Researcher: The target is a PemK domain protein from Bacillus: MSNHSKGDIWMYHDPDSGKRRPGIIVGYSGPNEFDVTIAKLSSQPPRTKFDLVLENWKEIELIKPSIVRTNKLYTINANRLIFKVGKIEGEQLKWITDSVVNYIIGESH

The starting binder is a nanobody, numbered sequentially along its chain: QVQLQESGGGLVQAGGSLRLSCAASERTISDYNVGWFRQGPGKEREFAAAITQFVGSTYYADSVKGRFTISRDNDKNTVYLQMNSLKPDDTAVYYCAANQPTNLRDLYRPGGYGYWGQGTQVTVSS

Computed backbone of the complex, before any changes:
Amino acid sequence: MSNHSKGDIWMYHDPDSGKRRPGIIVGYSGPNEFDVTIAKLSSQPPRTKFDLVLENWKEIELIKPSIVRTNKLYTINANRLIFKVGKIEGEQLKWITDSVVNYIIGESH
Amino acid sequence: QVQLQESGGGLVQAGGSLRLSCAASERTISDYNVGWFRQGPGKEREFAAAITQFVGSTYYADSVKGRFTISRDNDKNTVYLQMNSLKPDDTAVYYCAANQPTNLRDLYRPGGYGYWGQGTQVTVSS
Repeated sequence: MSNHSKGDIWMYHDPDSGKRRPGIIVGYSGPNEFDVTIAKLSSQPPRTKFDLVLENWKEIELIKPSIVRTNKLYTINANRLIFKVGKIEGEQLKWITDSVVNYIIGESH
Repeated sequence: QVQLQESGGGLVQAGGSLRLSCAASERTISDYNVGWFRQGPGKEREFAAAITQFVGSTYYADSVKGRFTISRDNDKNTVYLQMNSLKPDDTAVYYCAANQPTNLRDLYRPGGYGYWGQGTQVTVSS
């Protein structure tokens, strides 16, 4: 039984750092899928065109202004998800997922 | 830097259709978000439609949804705005513009775009 969906922002156990980090779910194959793909959130200023500003960070109860690093993708087991912080939907979610796709299919210039 | 040239404007009866073109030179148009803005008599420029770089997702102002369609032909280095079911309120100078904004809000605002065409007049008569 799945209690997470695309566009959700969750605190998760980051396997690389061992720390609790926020991330946005950008992919999973369905409610029976045990793995999710998340894009990293950061409180750092944008550095690349794949760092997208979250204009509604207060509405989703983030402590400080945040970006989504749409080129920093991790596939993790859903049991590493700790608690839901908020949700991004609509045009903002579409814009984030487009940036992930643009990263993957390459702007080689 | 990218250079943009609009064409396809003209006089049309209400209910009619026009297709606007935004031809790019000097750079590849798919490397940019491209927006169409319009400025009616005595009004400020307002957002009509946009197509995003590469993946090509489309966005529309509520006032044109269902009537206008933005598209891109990479082989011709051109973005199009197909305008159907035209109304007198659609009368305006239409501008295409290009950028690579880092936030969604800049897609909708004239100030979010750094490169502009000179505009093409659309006049819809009743």

Where is the site?

Modeller: It spans the target's helical stretch from E91 to I105, strand residues D51 to V53, and loop residues including P46, K49, E55 and E107. Every structure and outcome here is computed, with no measured affinity behind it.

Researcher: The starting nanobody has no reliable placement, so its contacts are unknown. Does F54Y, in CDR2, improve recognition?

Modeller: No, predicted recognition is essentially unaffected. The added hydroxyl leaves placement uncertain, and the start remains the working design.

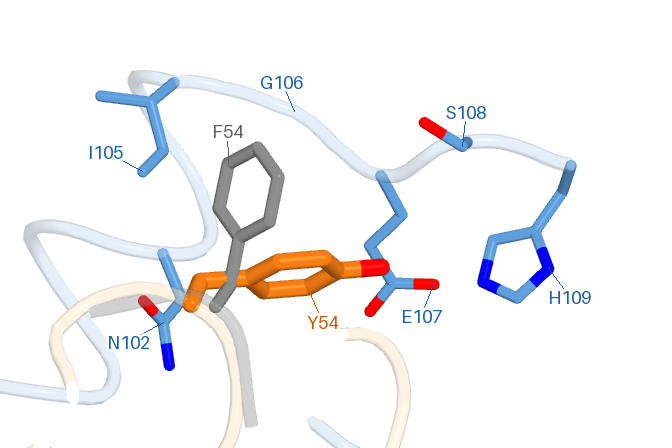
Binder F54Y near target N102 and I105, with the old side chain gray, the new one orange and target residues blue. These views use one predicted model apiece and draw its polar contacts as dashes; the text follows the consensus of the predictions, so the two can differ.

Researcher: Does Q53T/Y108H, spanning CDR2 and CDR3, damage the interface?

Modeller: Yes, binding likely suffers. With placement still unresolved, neither edit can be singled out.

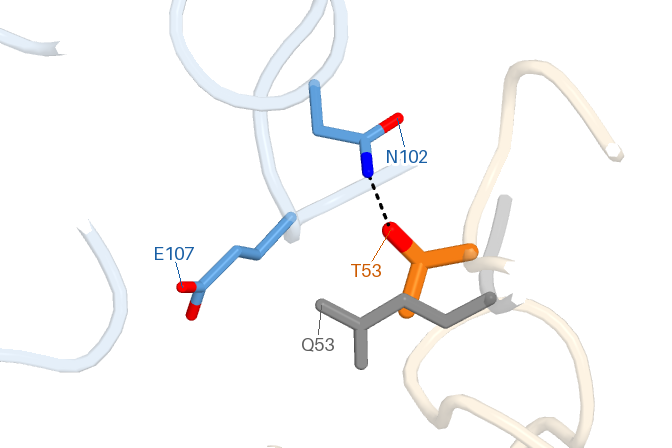
Binder Q53T near target N102 and E107.

Researcher: True or false: Y59R, in CDR2, changes binding very little.

Modeller: True, as predicted. The added positive charge doesn't settle the pose, and the edit is dropped.

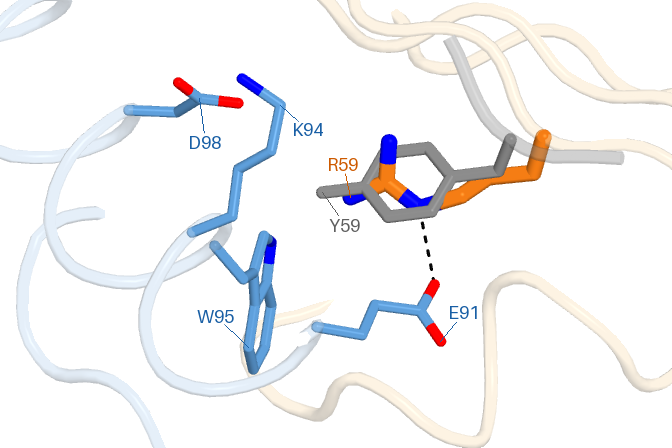
Binder Y59R near target E91, K94 and D98.

Researcher: Does D31S, in CDR1, improve recognition?

Modeller: No, predicted recognition stays level. The serine makes no lasting target contact, so D31 stays.

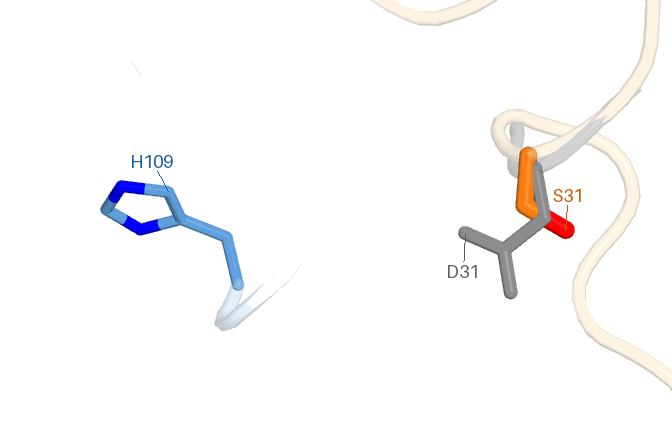
Binder D31S near target H109.

Researcher: Does S57W, in CDR2, harm the interface?

Modeller: Yes, binding likely suffers. Tryptophan's bulk may be responsible, but there is no dependable pose to show it.

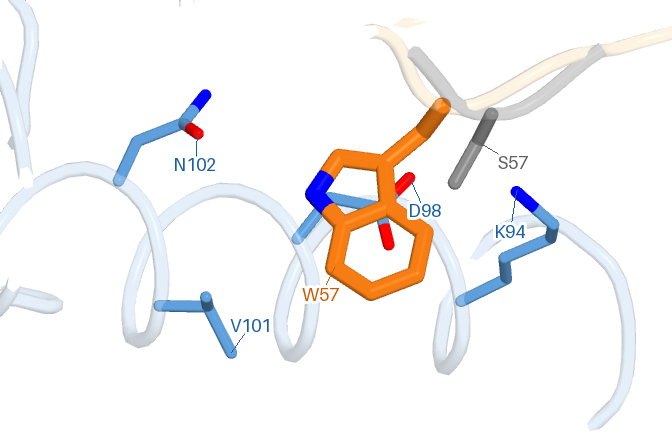
Binder S57W near target K94 and D98.

Researcher: True or false: T102N, in CDR3, makes little difference.

Modeller: False; predicted binding improves, and a credible pose emerges. Binder N102 rests against target P46, hydrogen-bonds to the backbone of T48 and D51, and pairs backbone to backbone with V53. Its amide reaches farther than threonine's hydroxyl, probably anchoring the loop at the strand. This becomes the working design.

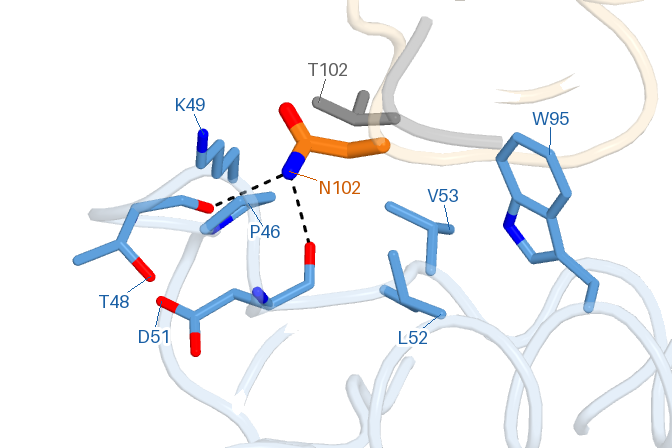
Binder T102N among target P46, T48, D51 and V53.

Researcher: Binder N103, also in CDR3, lies against target V53 and E55. Does N103K improve recognition?

Modeller: Yes, predicted recognition improves, and the edit is kept. The lysine touches only V53, while binder R105 gains a salt bridge to target E55. The benefit may therefore be indirect, perhaps helped by extra positive charge near that acid.

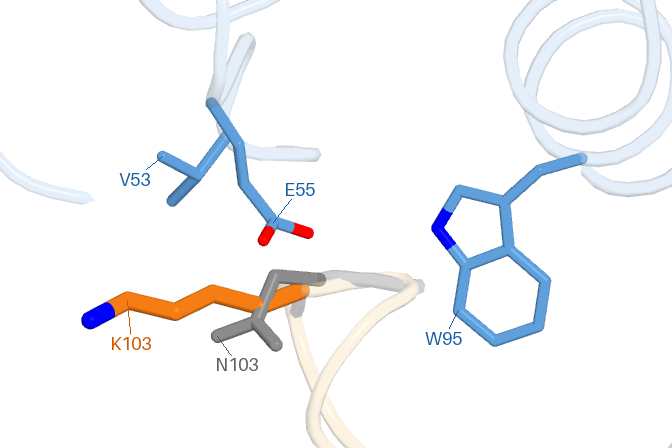
Binder N103K near target V53 and E55.

Researcher: Binder F54 now contacts target N102. Does F54Y damage this interface?

Modeller: No, binding likely holds. Tyrosine also reaches target I105 and G106, but binder L107 loses contact with target W95. The changes may cancel, and F54 stays.

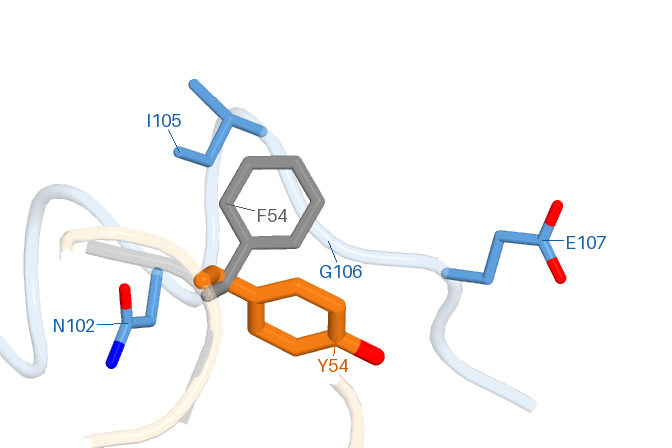
Binder F54Y near target N102, I105 and G106.

Researcher: Binder P101, in CDR3, sits against target W95. True or false: P101Y changes binding very little.

Modeller: False; predicted binding deteriorates sharply, and the pose becomes unreliable. Proline restricts the backbone and may shape the loop beside binder N102, which a bulky, more flexible tyrosine might disturb.

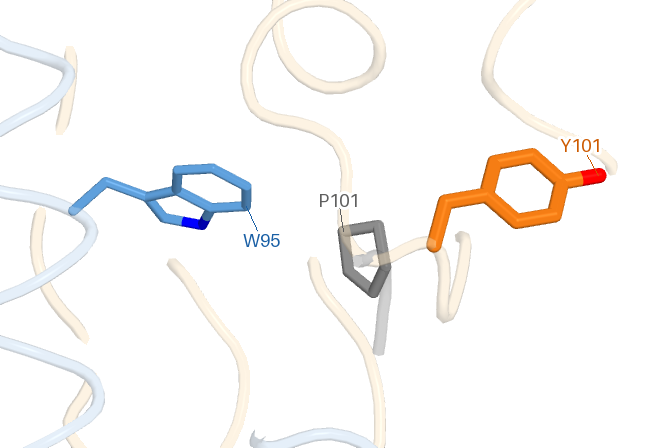
Binder P101Y near target W95.

Researcher: Binder N102 contacts target P46, T48, D51 and V53. Does N102T improve recognition with K103 present?

Modeller: No, predicted recognition worsens greatly, and placement turns uncertain again. K103 evidently cannot compensate, supporting the amide's role as an anchor.

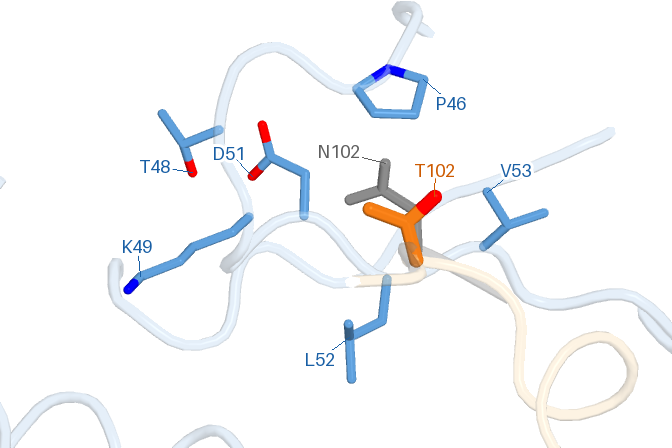
Binder N102T among target P46, T48, D51 and V53.

Researcher: In CDR3, L104 nestles against target E91, Q92 and W95, and its backbone hydrogen-bonds to E55. Does L104A damage the interface?

Modeller: Yes, binding likely suffers badly, with no trustworthy pose left. Alanine can offer the same backbone bond, so the probable loss is leucine's hydrophobic bulk against W95.

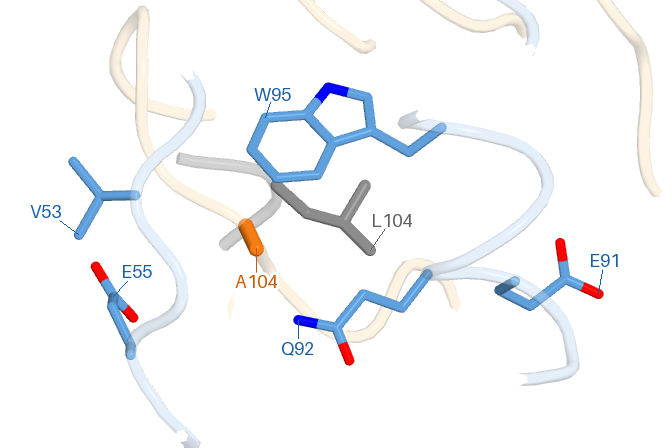
Binder L104A near target E91, Q92 and W95.

Researcher: Binder F54 touches target N102, and S57 hydrogen-bonds to target K94 and D98. True or false: F54E/S57Y matters little.

Modeller: False; predicted binding deteriorates. E54 still touches target N102 and forms a salt bridge with K49, while Y57 lies against D98 and V101 without serine's hydrogen bonds. Binder V55 and K103 gain contacts, but L104 and R105 lose backbone bonds to target E55. The lost bonds may outweigh the gains, though the edits cannot be separated.

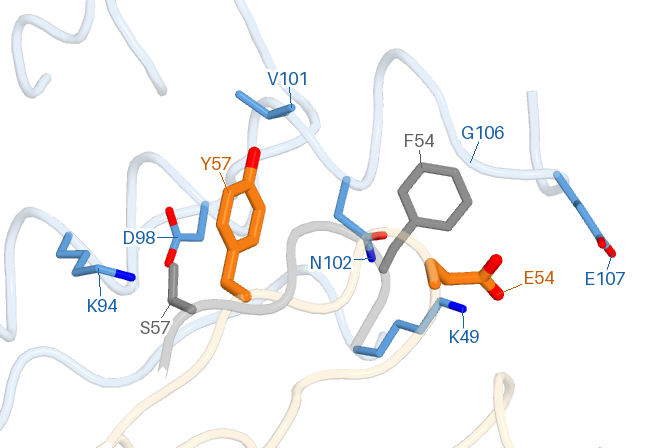
Binder F54E/S57Y near target K49, K94, D98 and V101.

Researcher: Back at binder P101, against target W95, does P101N improve recognition?

Modeller: No, predicted recognition worsens. Asparagine only grazes W95, although binder T58 gains a backbone bond to target K94 and K103 meets target E55. Since this smaller replacement also fails, proline's rigidity and nonpolar ring probably matter.

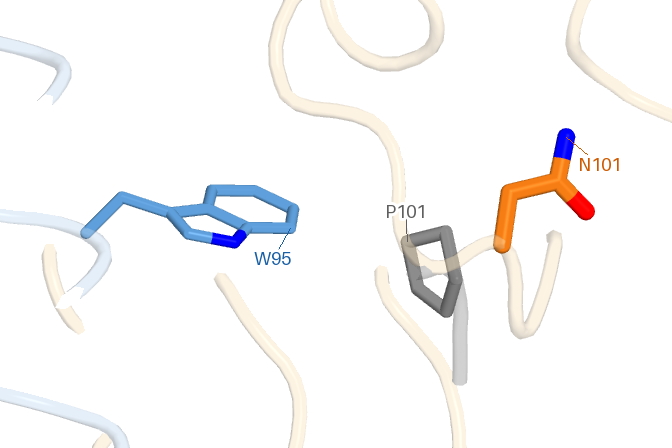
Binder P101N near target W95.

Researcher: Binder Y59 leans on target E91, and K103 on target V53. Does Y59K/K103R harm the interface?

Modeller: No, it likely benefits binding, and both edits join the working design. K59 forms a salt bridge with E91; R103 keeps V53 and forms one with target E55. Binder V55 loses contact with target N102, and L104 and R105 lose their backbone bonds to E55. Charge pairing plausibly compensates, but neither edit earns the credit alone, and Y59R made no difference in the starting design.

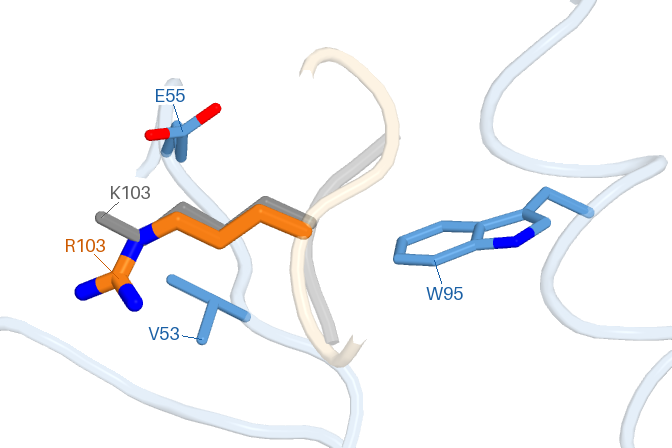
Binder K103R near target V53 and E55.

Researcher: In CDR3, Y108 hydrogen-bonds to target E91. True or false: Y108F changes binding very little.

Modeller: False; predicted binding deteriorates. Phenylalanine merely brushes E91. Only the hydroxyl is removed, so its bond to the carboxylate probably contributes.

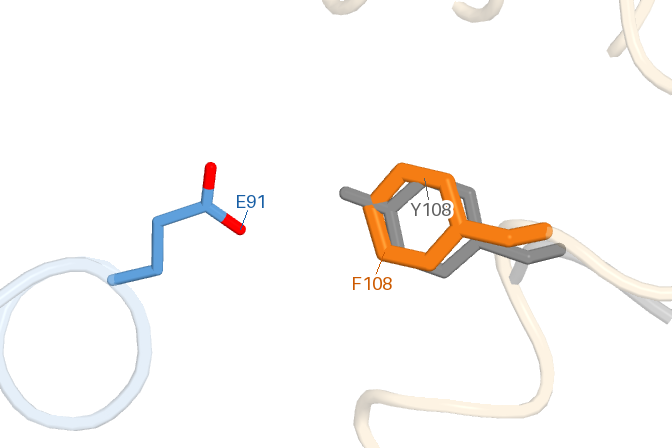
Binder Y108F near target E91.

Researcher: Binder P101 now lightly touches target K49, L52 and W95, while L104 contacts E91, Q92 and W95. Does P101L/L104N improve recognition?

Modeller: No, predicted recognition worsens greatly, and the nanobody can't be placed reliably. Losing either the proline's constraint or the hydrophobic side chain at 104 could explain it, since both positions were sensitive individually.

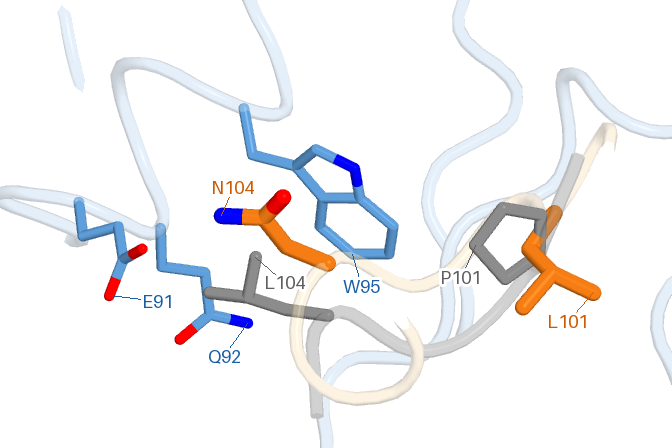
Binder P101L/L104N, overlaid on the earlier design's pose, near target E91, Q92 and W95.

Researcher: Binder F54 now lies against target N102, I105 and G106. Does F54W damage the interface?

Modeller: No, it likely benefits binding, and it is kept. Tryptophan gives up target N102 but covers I105, G106 and E107. Its broader ring system may fit the helix end better than phenylalanine or tyrosine does.

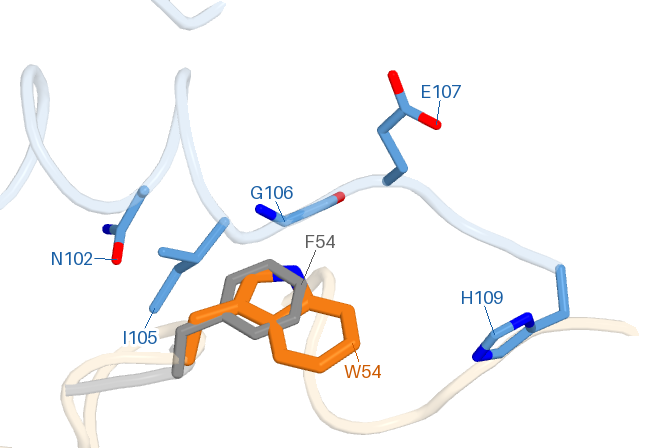
Binder F54W near target I105, G106 and E107.

Researcher: In CDR3, R105 lies against target E55 and forms a salt bridge with it. True or false: R105P makes little difference.

Modeller: False; predicted binding deteriorates sharply. Proline keeps no steady target contact. Binder S57 also loses its bond to target D98, and L104 and Y108 lose their contact and hydrogen bond, respectively, with E91. Proline removes both the charge and the backbone NH, and may distort the loop.

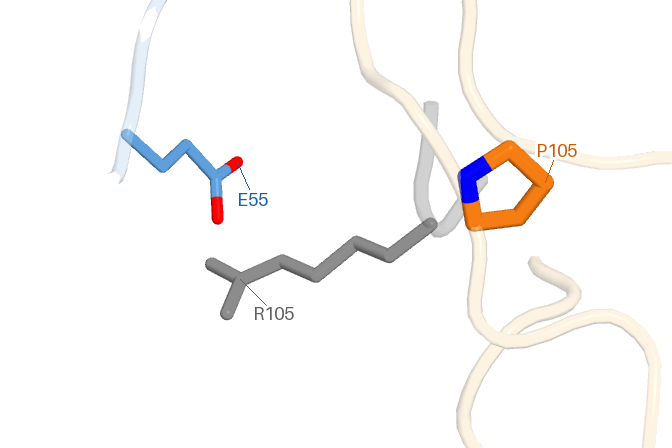
Binder R105P near target E55.

Researcher: Which design is best overall?

Modeller: The one carrying F54W/Y59K/T102N/N103R. It is predicted to bind far better than the start, with moderate confidence in its interface: QVQLQESGGGLVQAGGSLRLSCAASERTISDYNVGWFRQGPGKEREFAAAITQWVGSTKYADSVKGRFTISRDNDKNTVYLQMNSLKPDDTAVYYCAANQPNRLRDLYRPGGYGYWGQGTQVTVSS

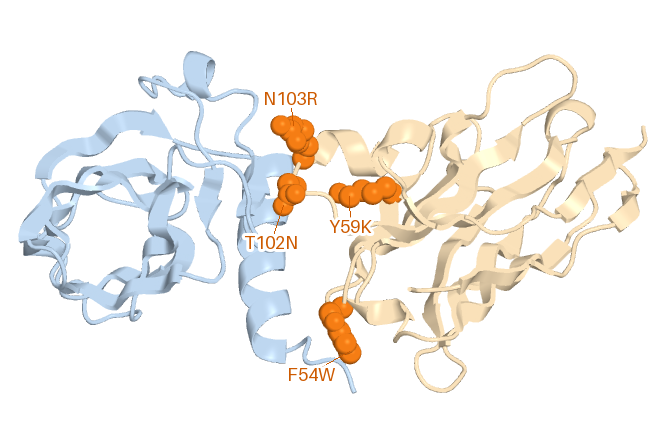
The final complex, with the target pale blue, the binder pale orange and side chains that differ from the start as orange spheres.

Researcher: What does this target want from a binder?

Modeller: In CDR3, the predictions favor asparagine at 102 to bond with the target's backbone, proline at 101, and leucine at 104 against target W95. Arginines at 103 and 105 pair with target E55, and tyrosine at 108 offers its hydroxyl to E91. In CDR2, they favor tryptophan at 54 over the helix end and a small serine at 57 bonding to target K94 and D98. Lysine at 59 pairs with E91, though its benefit appears only together with R103.

They argue against threonine at 102, replacing P101, shrinking L104, proline at 105, removing the hydroxyl at 108, and large aromatic side chains at 57.